# Reshaping a minibinder against an HPr protein

Our starting design was a helical minibinder of 89 residues, and how it sat on its target was uncertain: it had no reliable pose. That target was an HPr family phosphocarrier protein from Desulfovibrio. Nothing here was assayed; every structure and every effect on binding came from a model's predictions.

The target: MEVKIEETPRGMAAKIGLNLRQGLHARPAARLAQLAQTYSADILIVTETGEVDAKSMLDILSLAPQGNAELLLLAHGADAREALHGLSHFLLNLQD

The starting binder: MTIDELIEEFPPEKREILRLFKEWYERRKQYKSAKEAREYYLAGLGPLPSGITYEEKEEIARKMIEIADKYGDLINEFAKRYREMLKSQ

Predicted starting complex, target first:
Amino acid sequence: MEVKIEETPRGMAAKIGLNLRQGLHARPAARLAQLAQTYSADILIVTETGEVDAKSMLDILSLAPQGNAELLLLAHGADAREALHGLSHFLLNLQD
Amino acid sequence: MTIDELIEEFPPEKREILRLFKEWYERRKQYKSAKEAREYYLAGLGPLPSGITYEEKEEIARKMIEIADKYGDLINEFAKRYREMLKSQ
């Protein structure tokens, strides 16, 4: 599955469909946040219930996306495209 | 309720782990202000980010992964109660 990254008025954007039985629980959330922190871009995870900083594990857990949720990733900064590629690849290759 | 008060609702033997998680969470939450301070520092306009070096950020990240891997069930339960706390504001 290829990720389409688009420019939008809010920055670079990518949509990712989760396919996780347990959602973004502690382990994947920590790893997602750690990966996000390797980029200088500001990165938001957006769902129908809210927006959170992708670099904050507890905030990701507070969002509690369902295992089949569609996430919108928004990134702004010099490495925004690289960030969206990396995070999308991570999310699409999550195991369990 | 505060995060400290929430931690006190857990068994004493689990509180140290939750305090470590809280410490790492608070340091990461300073990220936006640390990001701002880092940008200011890199532009040559002010002091170094308070108490956080690049090496410390990497160590914080490794510790958070370690805690999530080893104590994931505890962190998940804590996060569940934290979400419930936020909804009851």

## 1. R28S + M64K

We began with Arg28 in the binder's second helix and Met64 in its fourth, neither with assignable contacts. The R28S + M64K mutation was predicted to compromise affinity for the target. The pose remained uncertain, so contacts offered no explanation, and the start stayed the running best.

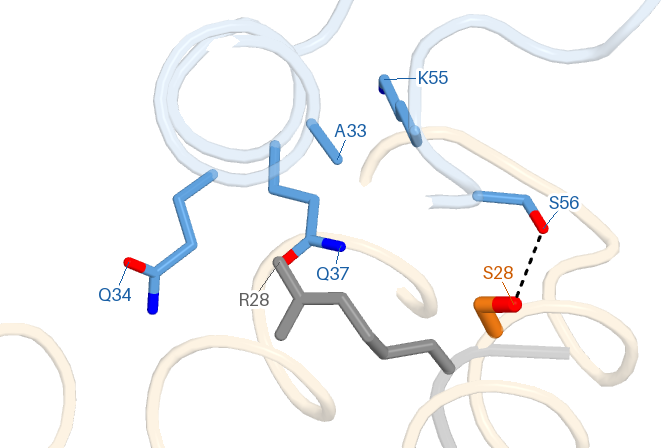
R28S with target Gln34, Gln37, Lys55 and Ser56, showing the old side chain in gray, the new in orange and target residues in blue. Only one of the repeated predictions is pictured each time, with dashes for its possible hydrogen bonds; the text goes by what most predictions agree on, which may be fewer bonds.

## 2. K35Y + R83L

Next came binder Lys35 in helix 3 and Arg83 in helix 4, their partners also unknown. After K35Y + R83L, the binder was expected to bind more loosely. It had shed positive charge, but without a trustworthy pose the cause was unclear, and both replacements were dropped.

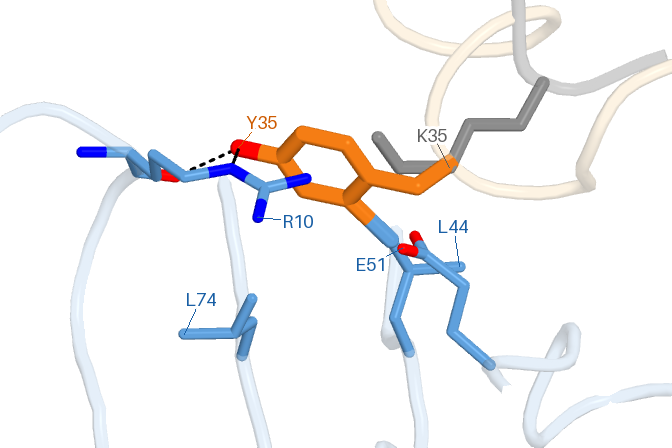
K35Y, with the old binder laid onto the new pose, beside target Arg10, Leu44, Glu51 and Leu74.

## 3. I65V

This variant shortened binder Ile65, in helix 4 and likewise unplaced, by one carbon. The binder with I65V was predicted to outbind the running best by far, and took its place. A definite pose emerged, with Val65 against Ala30, Arg31 and Gln34 on a target helix. A compact hydrophobic group plausibly suited their nonpolar portions, though that hardly explained so large a gain.

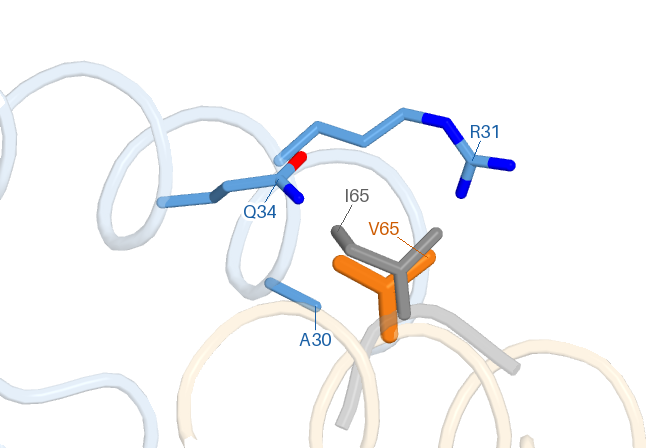
I65V with target Ala30, Arg31 and Gln34.

## 4. N76Y

Binder Asn76, in helix 4, rested against target Ala26 and hydrogen-bonded to its backbone. The N76Y mutation severely compromised predicted affinity and was discarded. The binder could no longer be placed reliably. Probably the bulky ring could neither fit so near the target backbone nor reproduce the amide's hydrogen bond.

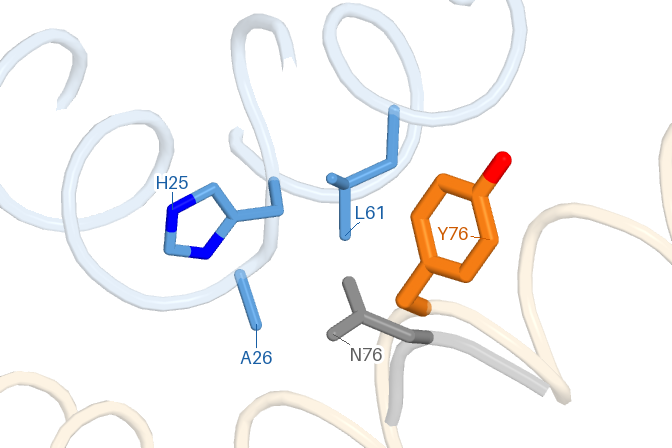
N76Y, laid onto the earlier design's pose, with target His25, Ala26 and Leu61.

## 5. K57A

Binder Lys57, in helix 4, lay against target Gln37. After K57A, the binder was expected to bind far tighter, and the replacement was kept. Ala57 only grazed that glutamine, but elsewhere binder Lys29 gained a salt bridge to target Asp59, while binder Lys32 paired with target Asp42 and hydrogen-bonded to the backbone of target Ser40. Removing a long side chain may have let the binder settle more favorably.

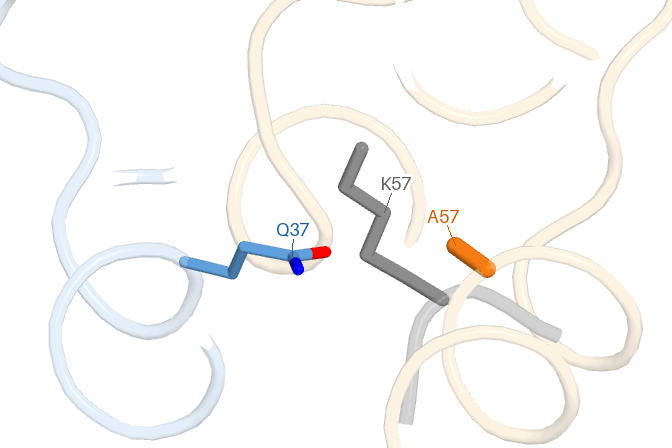
K57A beside target Gln37.

## 6. V65I

Here binder Val65, nestled against target Ala30, Arg31 and Gln34, went back to isoleucine. The binder with V65I matched the running best in predicted affinity, and valine stayed. Isoleucine touched the same residues, although binder Asn76 lost its packing against target Ala26. Apparently either side chain now fitted, so valine's earlier advantage may have depended on binder Lys57 being present.

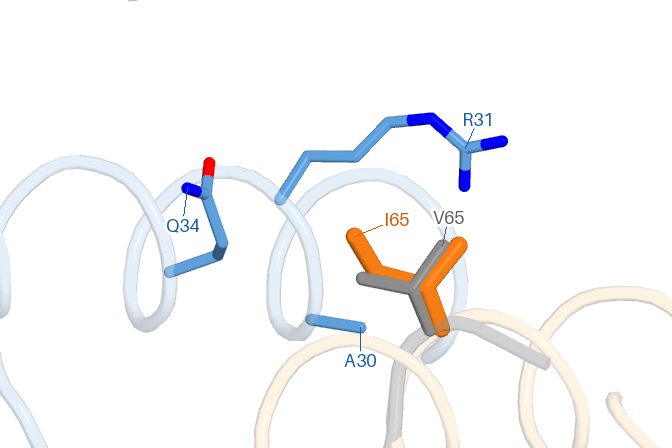
V65I with target Ala30, Arg31 and Gln34.

## 7. F21A + A79T

Binder Phe21, in helix 2, covered target Met57 and Leu58, while binder Ala79, in helix 4, met target Leu61. The F21A + A79T mutation sharply reduced modelled affinity and was rejected.

Ala21 merely brushed target Leu58, and Thr79 still met target Leu61. Packing shifted around them: binder Tyr25 and Met64 gained contacts, whereas binder Val65, Asn76 and Phe78 lost some. A hydrophobic gap, crowding by the branched threonine, or both could have been responsible.

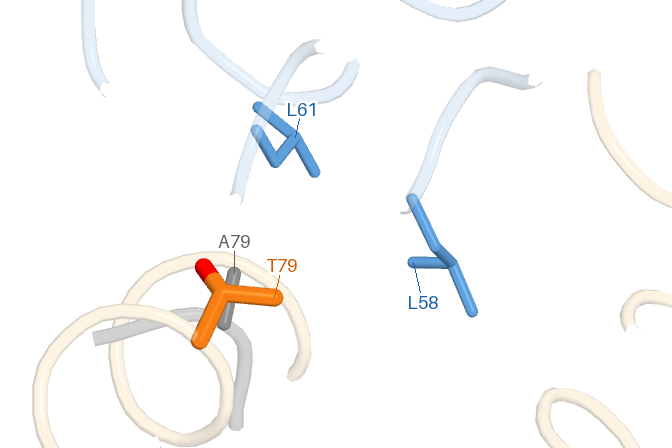
A79T with target Leu58 and Leu61.

## 8. R28H + Y82F

Binder Arg28 leaned on target Gln37 and hydrogen-bonded to the backbone of target Lys55; binder Tyr82, in helix 4, touched target Leu58 and Ser62. After R28H + Y82F, the binder was predicted to bind far more loosely, so neither was kept.

Yet Phe82 retained its partners, and His28 kept arginine's contacts while adding a hydrogen bond to target Gln37 and packing against target Lys55 and Ser56. The contacts did not explain the loss.

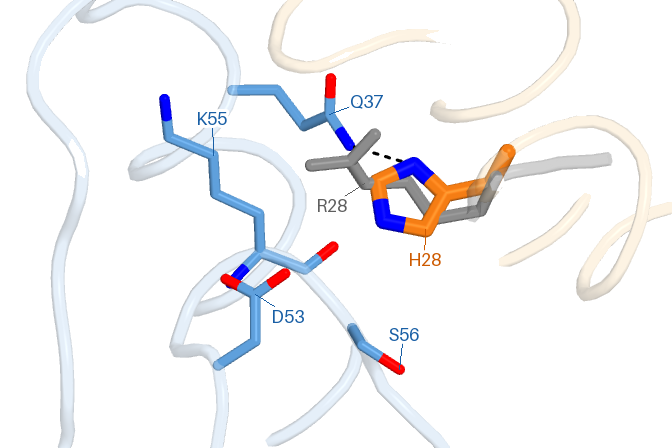
R28H among target Gln37, Asp53, Lys55 and Ser56.

## 9. K35S

Binder Lys35 shared a backbone-to-backbone hydrogen bond with target Gln37, ran along target Thr38, Tyr39 and Ser40, and formed a salt bridge with target Asp79. The K35S mutation spared predicted affinity, and lysine stayed. Serine lost the bridge and the target Ser40 contact but preserved the backbone bond, suggesting that the charge pair contributed little.

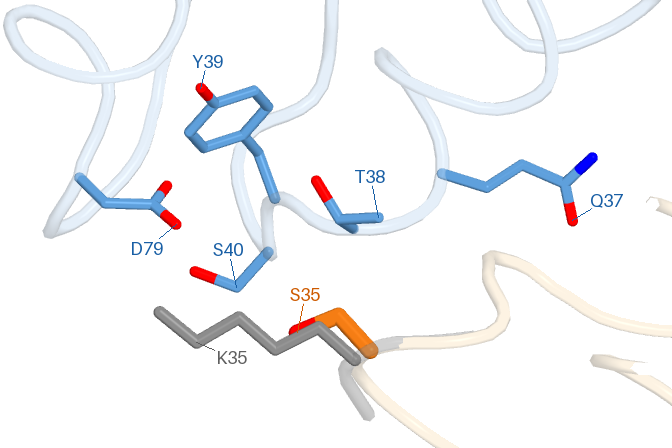
K35S with target Gln37, Thr38, Tyr39, Ser40 and Asp79.

## 10. R62K

Binder Arg62, in helix 4, only skimmed target Gln34. After R62K, the binder was expected to bind as before, and arginine remained. Lysine made the same glancing contact, so exchanging positive side chains at this edge probably changed little.

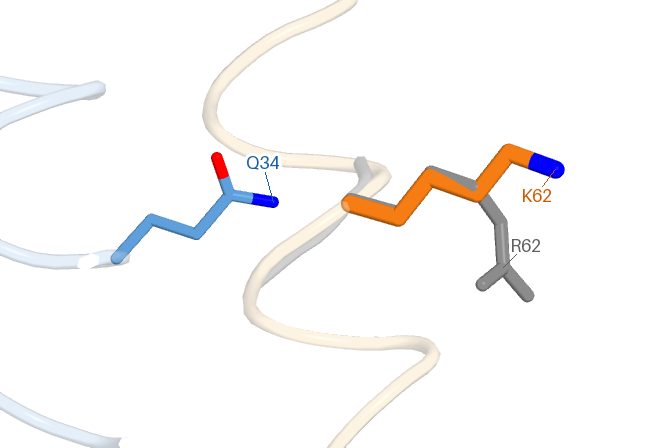
R62K beside target Gln34.

## 11. K35R + A68G

This variant replaced binder Lys35, with its backbone bond and salt bridge, and binder Ala68, which faced target Ala26 from helix 4. The binder with K35R + A68G was computed to match the running best and was not adopted. Arg35 reproduced lysine's contacts, while Gly68 lightly touched target Ala26, Arg27 and Met57. The lost methyl seemed dispensable, unless the replacements offset each other.

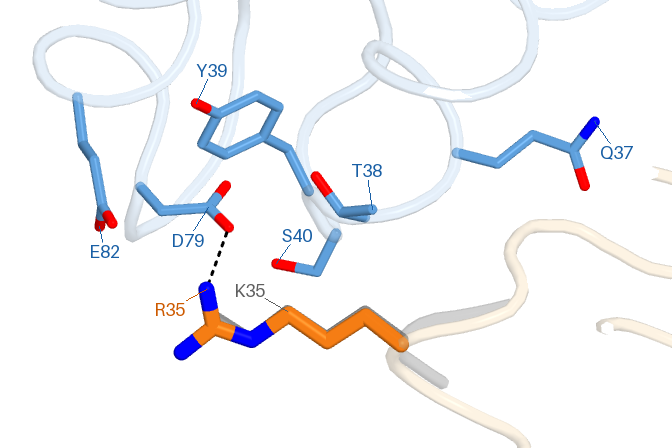
K35R with target Gln37, Thr38, Tyr39, Ser40 and Asp79.

## 12. W24L + A34I

Binder Trp24, in helix 2, had no persistent target contact. Binder Ala34, in helix 3, touched target Gln37 and bonded to it backbone to backbone. The W24L + A34I mutation boosted predicted affinity, and both replacements were carried forward.

Leu24 also lacked a steady partner, Ile34 kept alanine's contacts, and binder Asn76 lost its packing against target Ala26. Isoleucine may have covered the glutamine more fully, or leucine may have improved the binder's own packing; neither was tested alone.

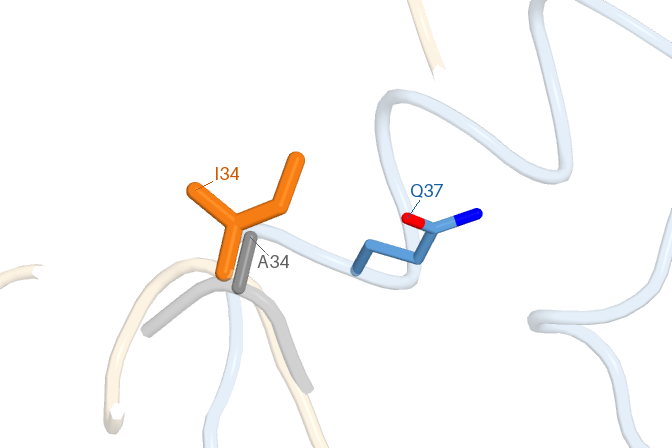
A34I beside target Gln37.

## 13. Y25S + A79K

Binder Tyr25, in helix 2, lay on target Leu58 and hydrogen-bonded to target Asp59, while binder Ala79 met target Leu61. After Y25S + A79K, the binder was expected to bind more loosely, and the pair was dropped.

Ser25 kept the packing but lost the hydrogen bond. Lys79 added a bond to the backbone of target Leu24, and binder Arg83 switched its bond from the backbone of target Leu61 to that of Leu63. Serine's short reach or lysine's bulk may have outweighed the additions.

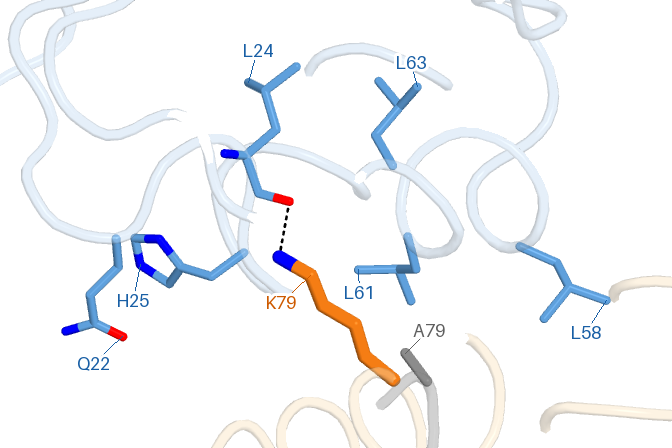
A79K with target Leu24, Leu58, Leu61 and Leu63.

## 14. D69E

Binder Asp69, in helix 4, formed salt bridges with target Arg27 and Arg31. The binder with D69E equalled the running best in modelled affinity, so aspartate stayed. Glutamate still bridged to target Arg31 and rested against Arg27, suggesting that either acid suited this positive patch.

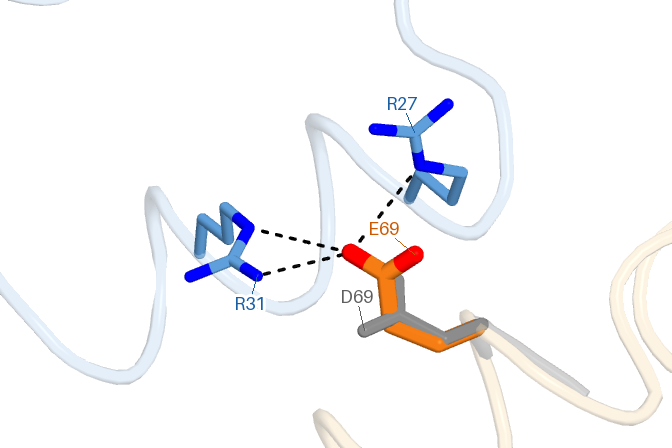
D69E with target Arg27 and Arg31.

## 15. F21L

We returned to binder Phe21, over target Met57 and Leu58. The F21L mutation was predicted to spare affinity, and phenylalanine remained. Leu21 only grazed target Met57, but new contacts appeared elsewhere, including a salt bridge from binder Arg28 to target Asp53. These may have compensated, or the ring's contacts may have mattered little.

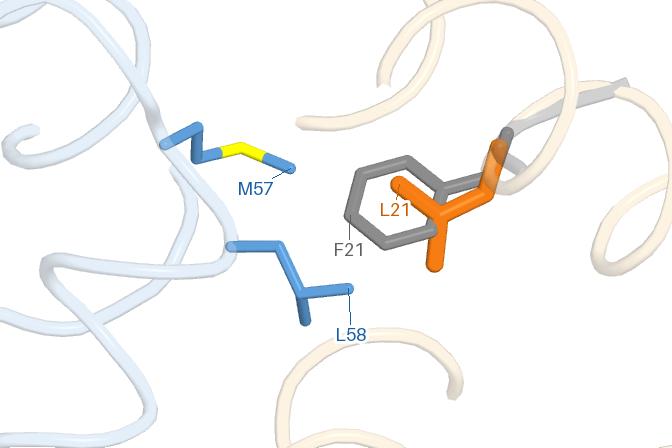
F21L with target Met57 and Leu58.

## 16. Y82F

Binder Tyr82, against target Leu58 and Ser62, now changed alone. After Y82F, the binder was expected to bind as before, and tyrosine stayed. Phe82 kept both partners, so the hydroxyl appeared unnecessary. That pointed to R28H as the likely liability in variant 8, although the background had since changed.

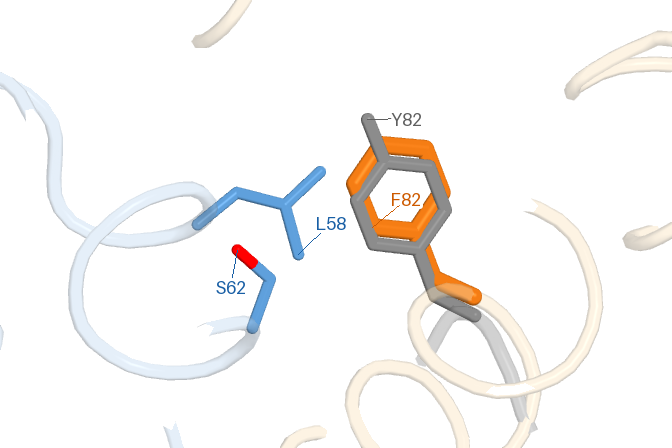
Y82F with target Leu58 and Ser62.

## What this target wanted

The best design overall carried W24L + A34I + K57A + I65V. It had a confidently modelled interface and was predicted to bind far better than the start.

Its sequence: MTIDELIEEFPPEKREILRLFKELYERRKQYKSIKEAREYYLAGLGPLPSGITYEEAEEIARKMVEIADKYGDLINEFAKRYREMLKSQ

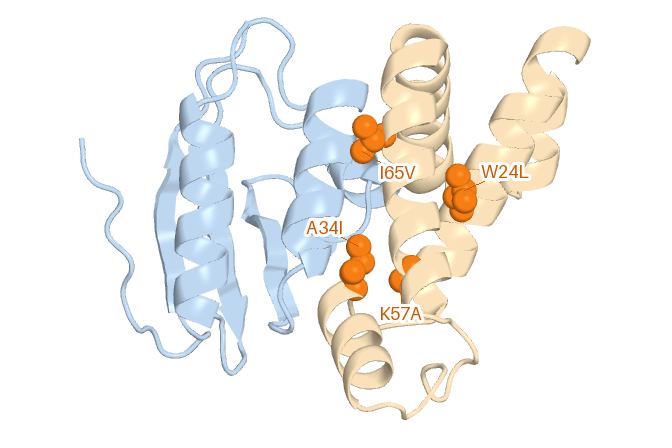
The final complex, with the target pale blue, the binder pale orange and side chains differing from the start as orange spheres.

The predictions favored hydrophobic cover for target Met57, Leu58 and Leu61, supplied by binder Phe21, Tyr25, Met64, Phe78, Ala79 and Tyr82, with leucine tolerated at 21 and phenylalanine at 82. Along the binder's fourth helix, they favored a small residue at 57, valine at 65 (or isoleucine alongside Ala57), an acid at 69 facing target Arg27 and Arg31, and asparagine at 76 bonding to the target backbone.

Binder positions 34 and 35 held target Gln37 through backbone bonds. The side chain at 35 was flexible in identity, while Ile34 was favored together with binder Leu24. Nearby, binder Lys29 and Lys32 met target Asp59 and Asp42, though neither lysine was varied.

The predictions argued against giving the binder lysine at 57, tyrosine at 76 and probably histidine at 28, and against cutting back the ring at 21 or 25 while enlarging Ala79.